Tuning a nanobody against carboxymuconolactone decarboxylase

The surface that this nanobody covers on its target, carboxymuconolactone decarboxylase, is made of helices and their adjoining loops. It mixes charged side chains, hydrophobic ones and accessible backbone. All structures and binding effects described here come from computation, not experiment.

Target sequence: MEKDRYERGRSLLMDINANNAEKLVESLKDVAPDMHRYVFEFAYGDIYSRPGLDVKTRELATVAALTAMGHLPQLKSHIDAALNTGWTKEEIVEVIMQMAVYAGFPAALNALSAADEVFKRRQ

Starting nanobody: QVQLQESGGGLVQAGGSLRLSCAASGNTNAILKMGWYRQAPGKEREFVAGIGYTTPEYADSVKGRFTISRDNAKNTVYLQMNSLKPEDTAVYYCAAWDHNGEPIYWGQGTQVTVSS

Modelled complex:
Amino acid sequence: MEKDRYERGRSLLMDINANNAEKLVESLKDVAPDMHRYVFEFAYGDIYSRPGLDVKTRELATVAALTAMGHLPQLKSHIDAALNTGWTKEEIVEVIMQMAVYAGFPAALNALSAADEVFKRRQ
Amino acid sequence: QVQLQESGGGLVQAGGSLRLSCAASGNTNAILKMGWYRQAPGKEREFVAGIGYTTPEYADSVKGRFTISRDNAKNTVYLQMNSLKPEDTAVYYCAAWDHNGEPIYWGQGTQVTVSS
């Protein structure tokens, strides 16, 4: 039985993307100090922790969605998580390119540029 | 529904090394962590090491000697055991658990014997 959705979500995010977890808390501490709680609780504690789909697969689906919507800062963060959970650079590139079919070339090209920044930073 | 298959156990002299592996198969969607427990004759099963997607944790008795790692693409966990001691002799069980902190799946166990 889940007892603490905050701790469940925080622990999961720390495991797959610790730098993003820390940056999220710090960047909002003055303007919206509680906002990170909703991210930890709902996104990670409630949704990502559901057993019907594994976390690695959820990260790839998230990369696709953020590519299509053009949320590039969050896309870079989730490319980090996709790599950490076991996707290769090549597989992530394939998914981003696939989004040109649905979201057009500007979204895919912007996302490829964002992915390249992440890949270079991690070498 | 989930099968955990251990390998790599055996007999080794004190000071030696062994590498255990454990592959998870079946419906692994709920697995967040994998790791190892051990049980010596007449003792309770005890935690040895565990790892989430990236974050390892070790029992104090093995820190610095054992290293856990995970191949997330293959759902396989490895335990590199160095500087083995006779007190490391036990049956080593692969375990997998979700976010609730208790193991929900167990392997059949593999014997590790460290001779003097």
């Amino acid at each position: 039985m889940e007892k603490d959705r905050y701790e469940r979500g925080r622990s999961l995010l720390m495991d797959i993307n610790a730098n993003n977890a820390e940056k999220l808390v710090e960047s909002l501490k003055d303007v919206a100090p509680d906002m990170h709680r909703y991210v930890f609780e709902f996104a990670y504690g409630d949704i990502y922790s559901r057993p019907g789909l594994d976390v690695k697969t959820r990260e790839l689906a998230t990369v696709a969605a953020l590519t299509a919507m053009g949320h590039l800062p969050q896309l870079k963060s989730h490319i980090d998580a996709a790599l950490n959970t076991g996707w290769t650079k090549e597989e992530i590139v394939e998914v981003i390119m696939q989004m040109a079919v649905y979201a057009g070339f500007p979204a895919a090209l912007n996302a490829l540029s964002a992915a390249d920044e992440v890949f270079k930073r991690r070498q | 529904q989930v099968q955990l298959q251990e390998s790599g156990g055996g007999l080794v002299q004190a000071g030696g090394s062994l590498r255990l592996s454990c592959a998870a198969s079946g419906n692994t969607n709920a697995i967040l962590k994998m790791g190892w427990y051990r049980q010596a004759p007449g003792k309770e099963r005890e935690f040895v090491a565990g790892i989430g997607y990236t974050t390892p944790e070790y029992a104090d008795s093995v820190k610095g000697r054992f290293t856990i790692s995970r191949d997330n693409a293959k759902n396989t966990v490895y335990l590199q055991m160095n500087s083995l001691k006779p007190e490391d002799t036990a049956v080593y069980y692969c375990a997998a658990w979700d976010h609730n902190g208790e193991p929900i799946y167990w392997g059949q166990g593999t014997q590790v014997t460290v001779s003097s």

Numbering runs sequentially along each chain, not by an antibody scheme, and residues belong to the binder unless marked as the target's. At the start, CDR1 meets the target's loop around G52, CDR2 lies against target D15, and CDR3 reaches target R8. Each round makes replacements in the incumbent, the best design so far, and is judged against it.

Round 1. N29->G and T54->G remove two polar side chains. N29 hydrogen-bonds to the backbone of target G52 and rests against target L53, while T54 bonds to both the backbone and side chain of target D15. For binding to the target, the pair is predicted to be very harmful. No reliable pose emerges. Glycine cannot supply side-chain bonds and may loosen both loops.

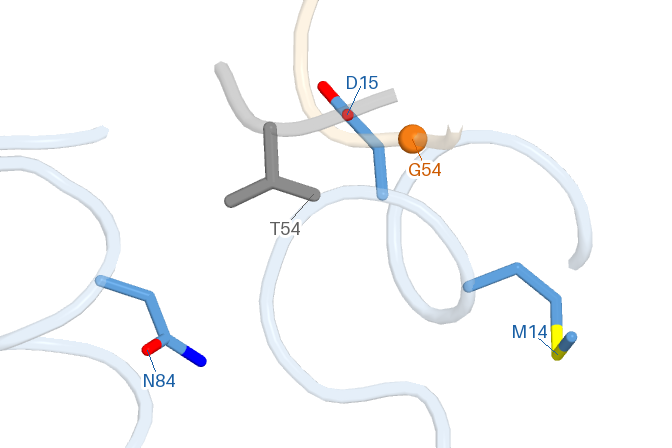
T54->G, laid onto the earlier pose near target M14, D15 and N84, with the old side chain gray, the new one orange and target residues blue. These views use one predicted model apiece and draw its polar contacts as dashes; only those that persist from model to model count as bonds in the text.

Round 2. A30->S and P103->I alter a residue that grazes target P51 and one with no lasting contact. The computed verdict is improved binding, and both are carried forward. Neither position gains a contact, but N29 adds a bond to the backbone of target D54 and H99 settles against target L12. The benefit may come indirectly, through loop shape.

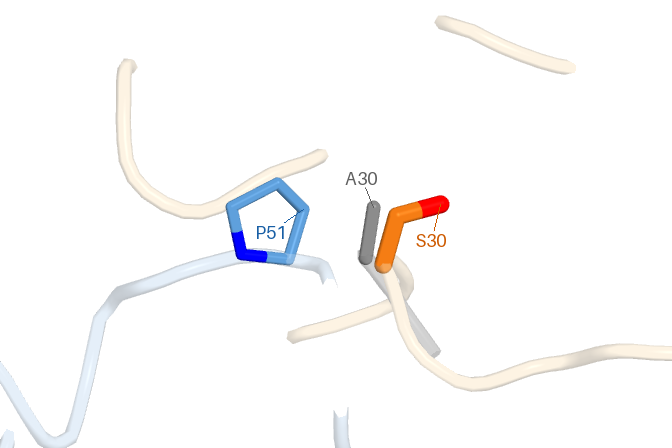
A30->S beside target P51.

Round 3. T54->F and N100->Y put rings in place of residues that hydrogen-bond to target D15 and R8, respectively. For predicted binding, the combination is strongly detrimental. The model cannot place this variant with confidence. Lost bonds or added bulk could be responsible, at either site.

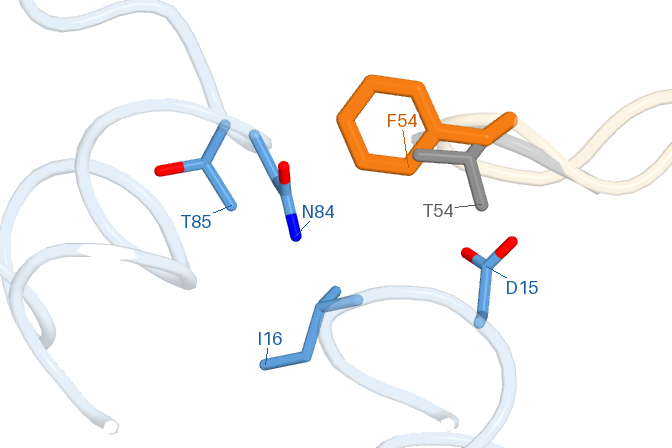
T54->F among target D15, I16, N84 and T85.

Round 4. N29->L comes with Y53->H. N29 bonds to the backbone of target G52 and D54, and the Y53 ring lies against target I16, V55 and T85. Against the target, these replacements make for a much worse binder in the model. The pose is uncertain. Leucine has no polar side-chain group, and histidine probably suits that largely hydrophobic patch less well.

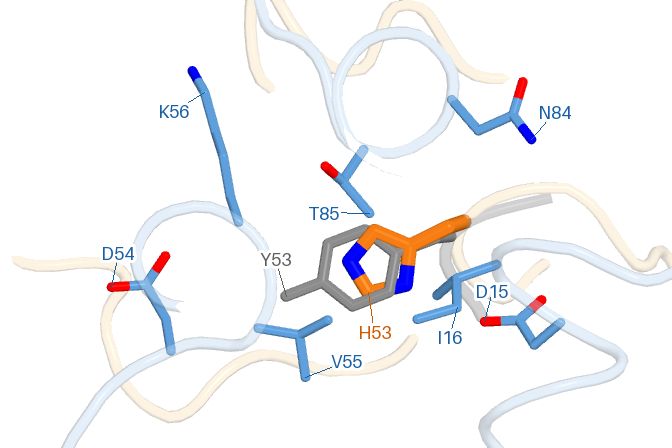
Y53->H near target I16, V55 and T85.

Round 5. N29->R and S30->D introduce charges where N29 grips the target's loop and S30 brushes target P51. Against the incumbent, this variant loses on predicted affinity. R29 only leans on target D54, without asparagine's backbone bonds, and D30 gains nothing. A short amide seems to fit this loop better than a long, charged side chain.

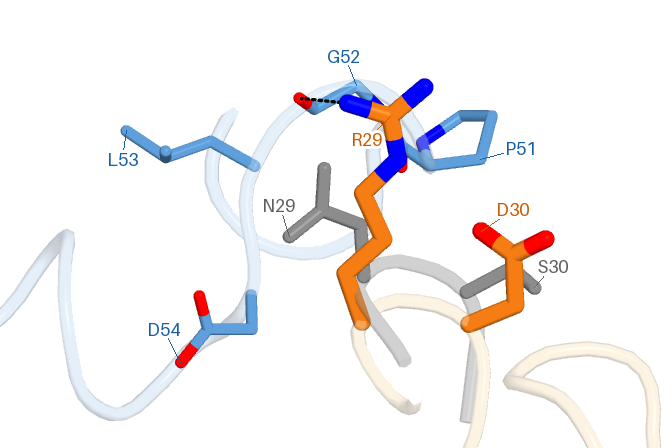
N29->R and S30->D along target P51, G52, L53 and D54.

Round 6. T28->L and G52->M enlarge residues that only skim target D54 and D15, respectively. If the binder is given both, it is expected to bind better, so this variant becomes the incumbent. L28 remains peripheral, but M52 packs against target L12 and D15, while H99 trades target L12 for a hydrogen bond to target S49. Covering the hydrophobic leucine with methionine plausibly helps.

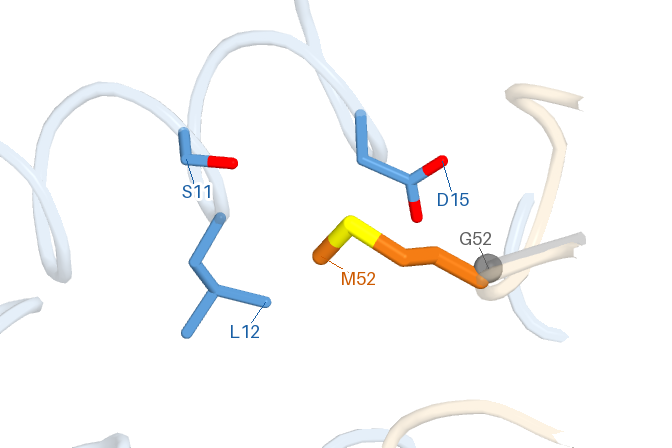
G52->M near target S11, L12 and D15.

Round 7. H99->F and N100->D change neighbours in CDR3 that hydrogen-bond to target S49 and R8, respectively. For binding to the target, the pair is computed to be very harmful. F99 touches target S49 and V55 but loses the bond. D100 forms a salt bridge with target R8, yet also sits near target E2, whose like charge may offset the attraction.

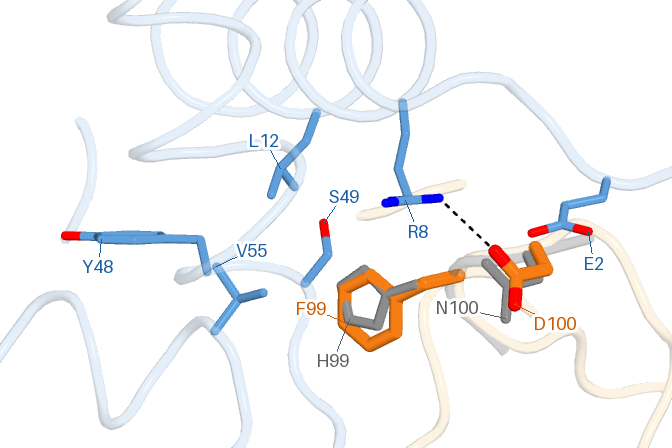
H99->F and N100->D near target E2, R8, S49 and V55.

Round 8. L28->T and H99->F replace a residue at the edge of target D54 and the histidine bonded to target S49. The predicted verdict is reduced binding. T28 makes no lasting contact, and F99 again packs without bonding. The drop is smaller than in round 7, which hints that D100 carried a cost there, although position 28 also differs.

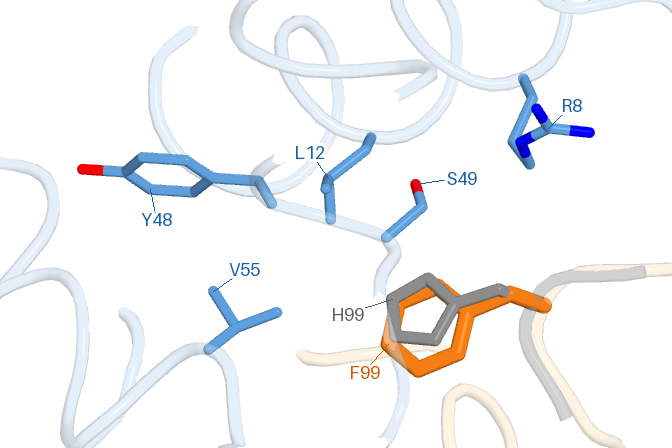
H99->F near target L12, Y48, S49 and V55.

Round 9. L32->Y, M52->G and W97->F arrive together. L32 grazes target L12, M52 lies against target L12 and D15, and W97 has no steady partner. For predicted binding, the set is beneficial, and all three are kept. Y32 now covers target L12 and D15 and hydrogen-bonds to the aspartate, H99 regains target L12, and F97 stays out of contact. Tyrosine appears to take over methionine's role and add a polar bond, though its effect is not isolated.

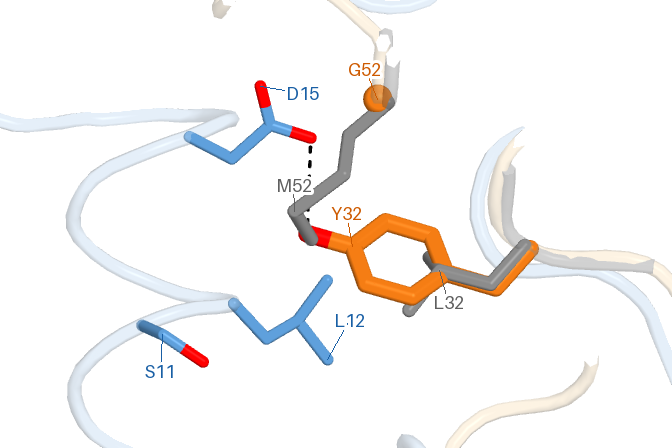
L32->Y and M52->G near target S11, L12 and D15.

Round 10. G52->R, Y53->T and E102->F affect the glycine beside target D15, the ring on the patch around target I16, and a residue brushing target M1. Together they make for a far worse binder in the prediction. No trustworthy pose results. Threonine may be too small for the patch, and arginine may crowd the area Y32 occupies.

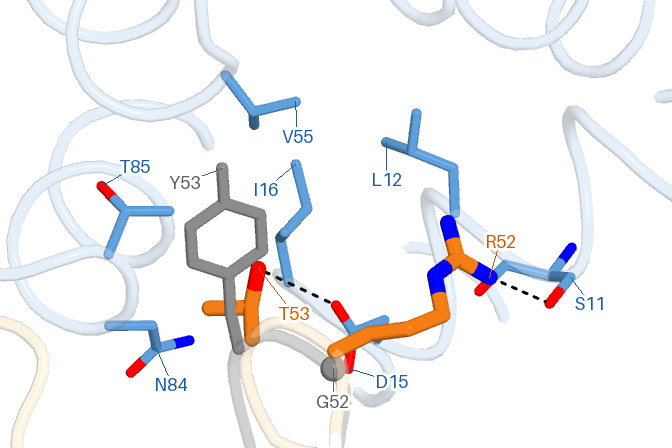
Y53->T and G52->R near target L12, D15, I16 and V55.

Round 11. S30->R, Y53->F and H99->Y are made together. In the incumbent, S30 shares a backbone-to-backbone hydrogen bond with target P51, Y53 covers its patch, and H99 rests on target L12 and S49. This variant loses on computed affinity. F53 preserves tyrosine's contacts and Y99 adds target V55, but R30 loses the backbone bond, the most visible candidate for the decline.

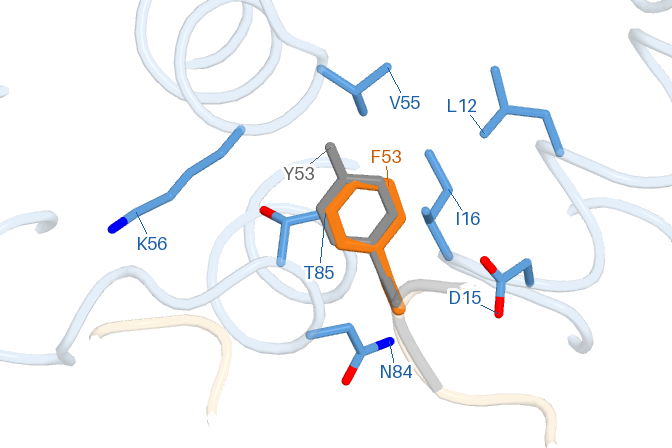
Y53->F against target D15, I16, V55 and T85.

Round 12. Y32->S and N100->S shorten the tyrosine on target L12 and D15 and the asparagine bonded to target R8. Given these replacements, the binder is predicted to bind worse. S32 has no steady contact, and S100 merely grazes target E2. Serine keeps a hydroxyl but apparently lacks the reach needed at these sites.

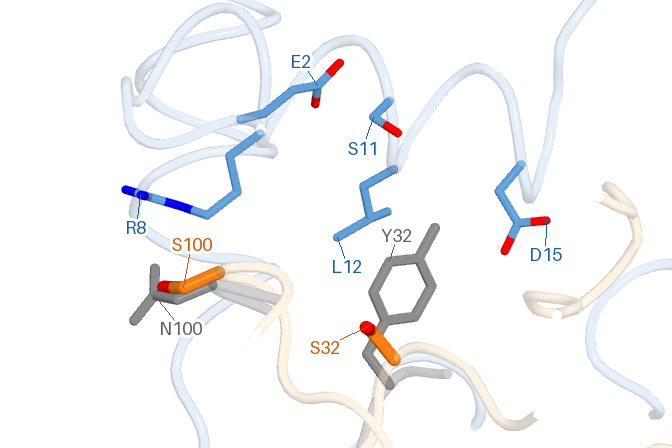
Y32->S and N100->S near target E2, R8, L12 and D15.

Round 13. Y53->L and T54->I put aliphatic side chains in place of the ring on the target I16 patch and the threonine bonded to target D15. For modelled binding, the pair is very harmful. L53 reaches the same partners, but I54 keeps only its backbone bond to the aspartate and packs against target I16 and N84. N29 also loses its bond to target D54. Extra packing seems a poor substitute for the hydroxyl.

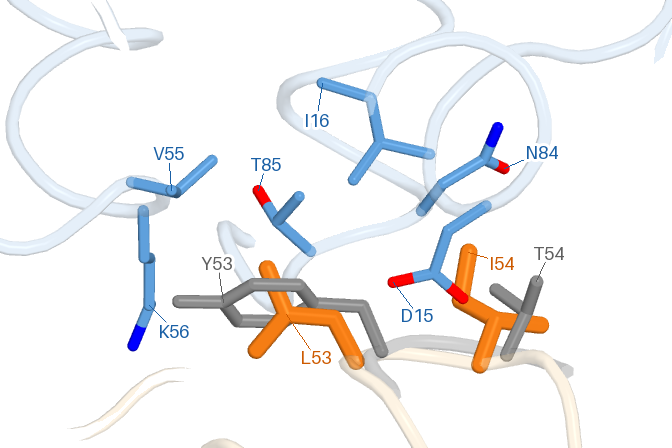
Y53->L and T54->I near target D15, I16, V55 and N84.

Round 14. G52->Y and T55->G act around target D15, which G52 skims and T55 binds through both backbone and side chain. The computed verdict is greatly reduced binding. G55 retains just the backbone bond, and Y52 lies against the aspartate while Y32 stops doing so. The lost hydroxyl and competition between the rings may both matter.

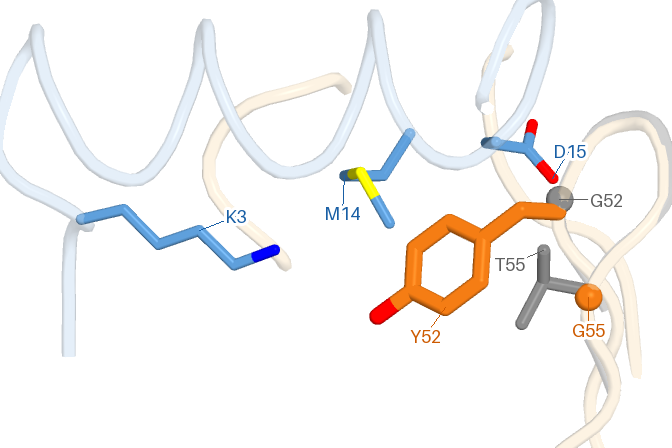
T55->G and G52->Y near target K3, M14 and D15.

Round 15. N29->L, Y53->Q and E102->Q change the asparagine on the target's loop, the ring on its hydrophobic patch and the glutamate near target M1. For binding, the set is predicted to be severely detrimental. As in round 4, there is no dependable pose. Both variants make position 29 nonpolar and position 53 more polar, so the two effects cannot be separated.

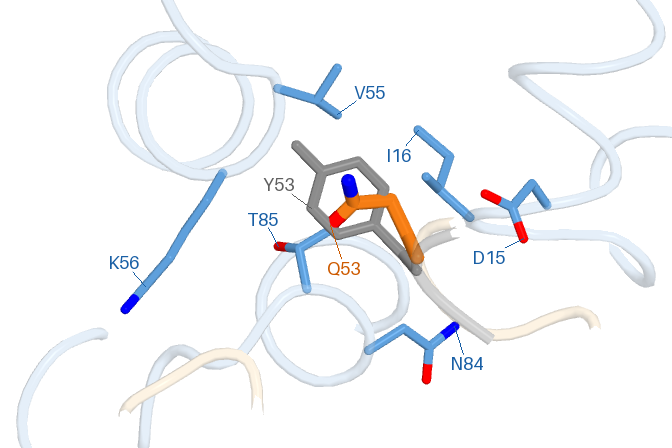
Y53->Q near target I16, V55 and T85.

Round 16. G52->Y and H99->A enlarge the residue beside target D15 and trim the one resting on target L12 and S49. Against the target, they make for a much worse predicted binder. The model finds no convincing placement. Alanine probably leaves a gap, and Y52 may again compete with Y32.

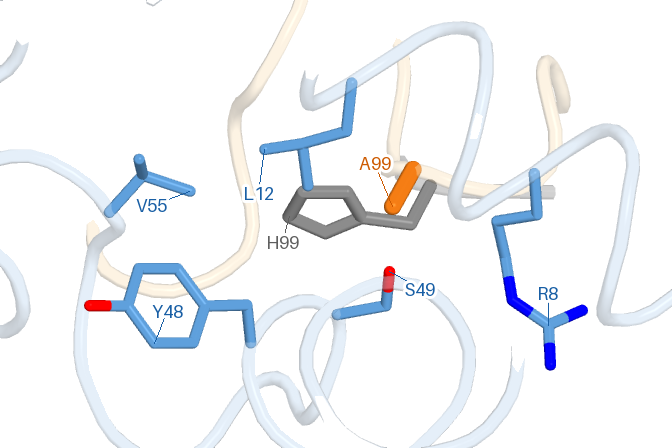
H99->A near target L12, Y48, S49 and V55.

Round 17. S30->T and T54->I replace residues hydrogen-bonded to target P51 and D15, respectively. Against the incumbent, this variant loses on modelled affinity. T30 drops the backbone bond, and I54 again exchanges side-chain bonding for packing. The decline is milder than in round 13, suggesting that Y53->L added to the cost there.

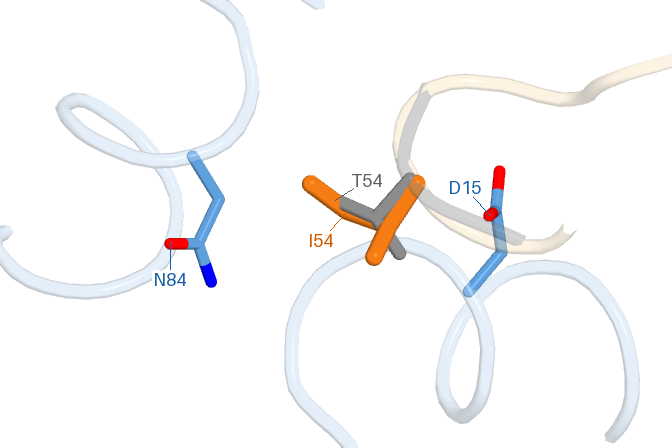
T54->I beside target D15 and N84.

Round 18. Y53->L and H99->Y alter the ring on target I16, V55 and T85 and the histidine on target L12 and S49. If the binder is given both, it is expected to bind far worse. Y99 gains a bond to the backbone of target V55 but leaves target L12. L53 loses target T85, and N29 loses its bond to target D54. Since Y99 with F53 fared less badly in round 11, position 53 may need a flat ring.

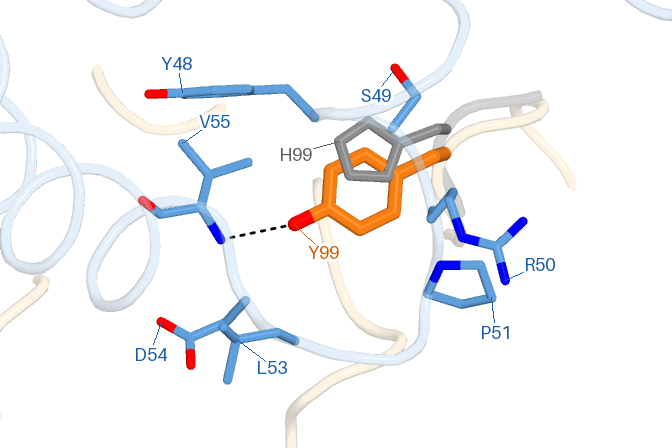
H99->Y near target Y48, S49 and V55.

The best design overall is the round 9 variant. It differs from the start by T28->L, A30->S, L32->Y, W97->F and P103->I, and is predicted to bind far better, with a confidently modelled interface.

Final nanobody: QVQLQESGGGLVQAGGSLRLSCAASGNLNSIYKMGWYRQAPGKEREFVAGIGYTTPEYADSVKGRFTISRDNAKNTVYLQMNSLKPEDTAVYYCAAFDHNGEIIYWGQGTQVTVSS

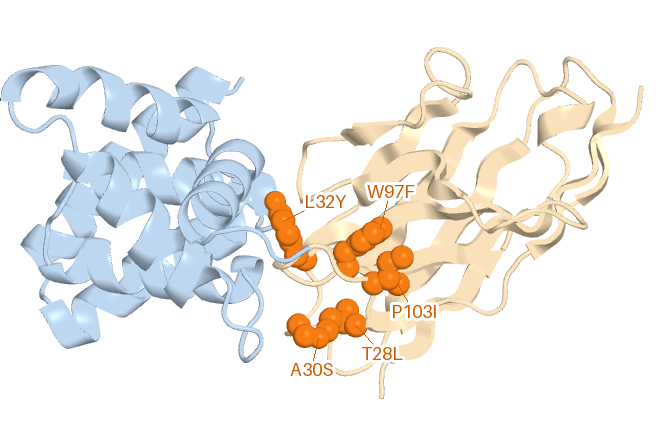
The final complex, with the target pale blue, the binder pale orange and the side chains that differ from the start as orange spheres.

What does this target want? The predictions favor surrounding target D15 with hydrogen-bond donors: small hydroxyl side chains at 54 and 55, and a tyrosine at 32 that also covers target L12. They favor a hydrophobic aromatic ring at 53 for target I16, V55 and T85, and asparagine at 29 with serine at 30 to engage the backbone of the target's loop. In CDR3, histidine at 99 suits target L12 and S49, and a neutral amide at 100 reaches target R8. Framework N72, never varied, bonds to the backbone of target N84.

The predictions argue against stripping the hydroxyls from 54 or 55, putting small or more polar residues at 53, adding bulk at 52 once Y32 is present, and placing negative charge near target E2. Because every round combines replacements, these preferences are inferred from patterns across variants.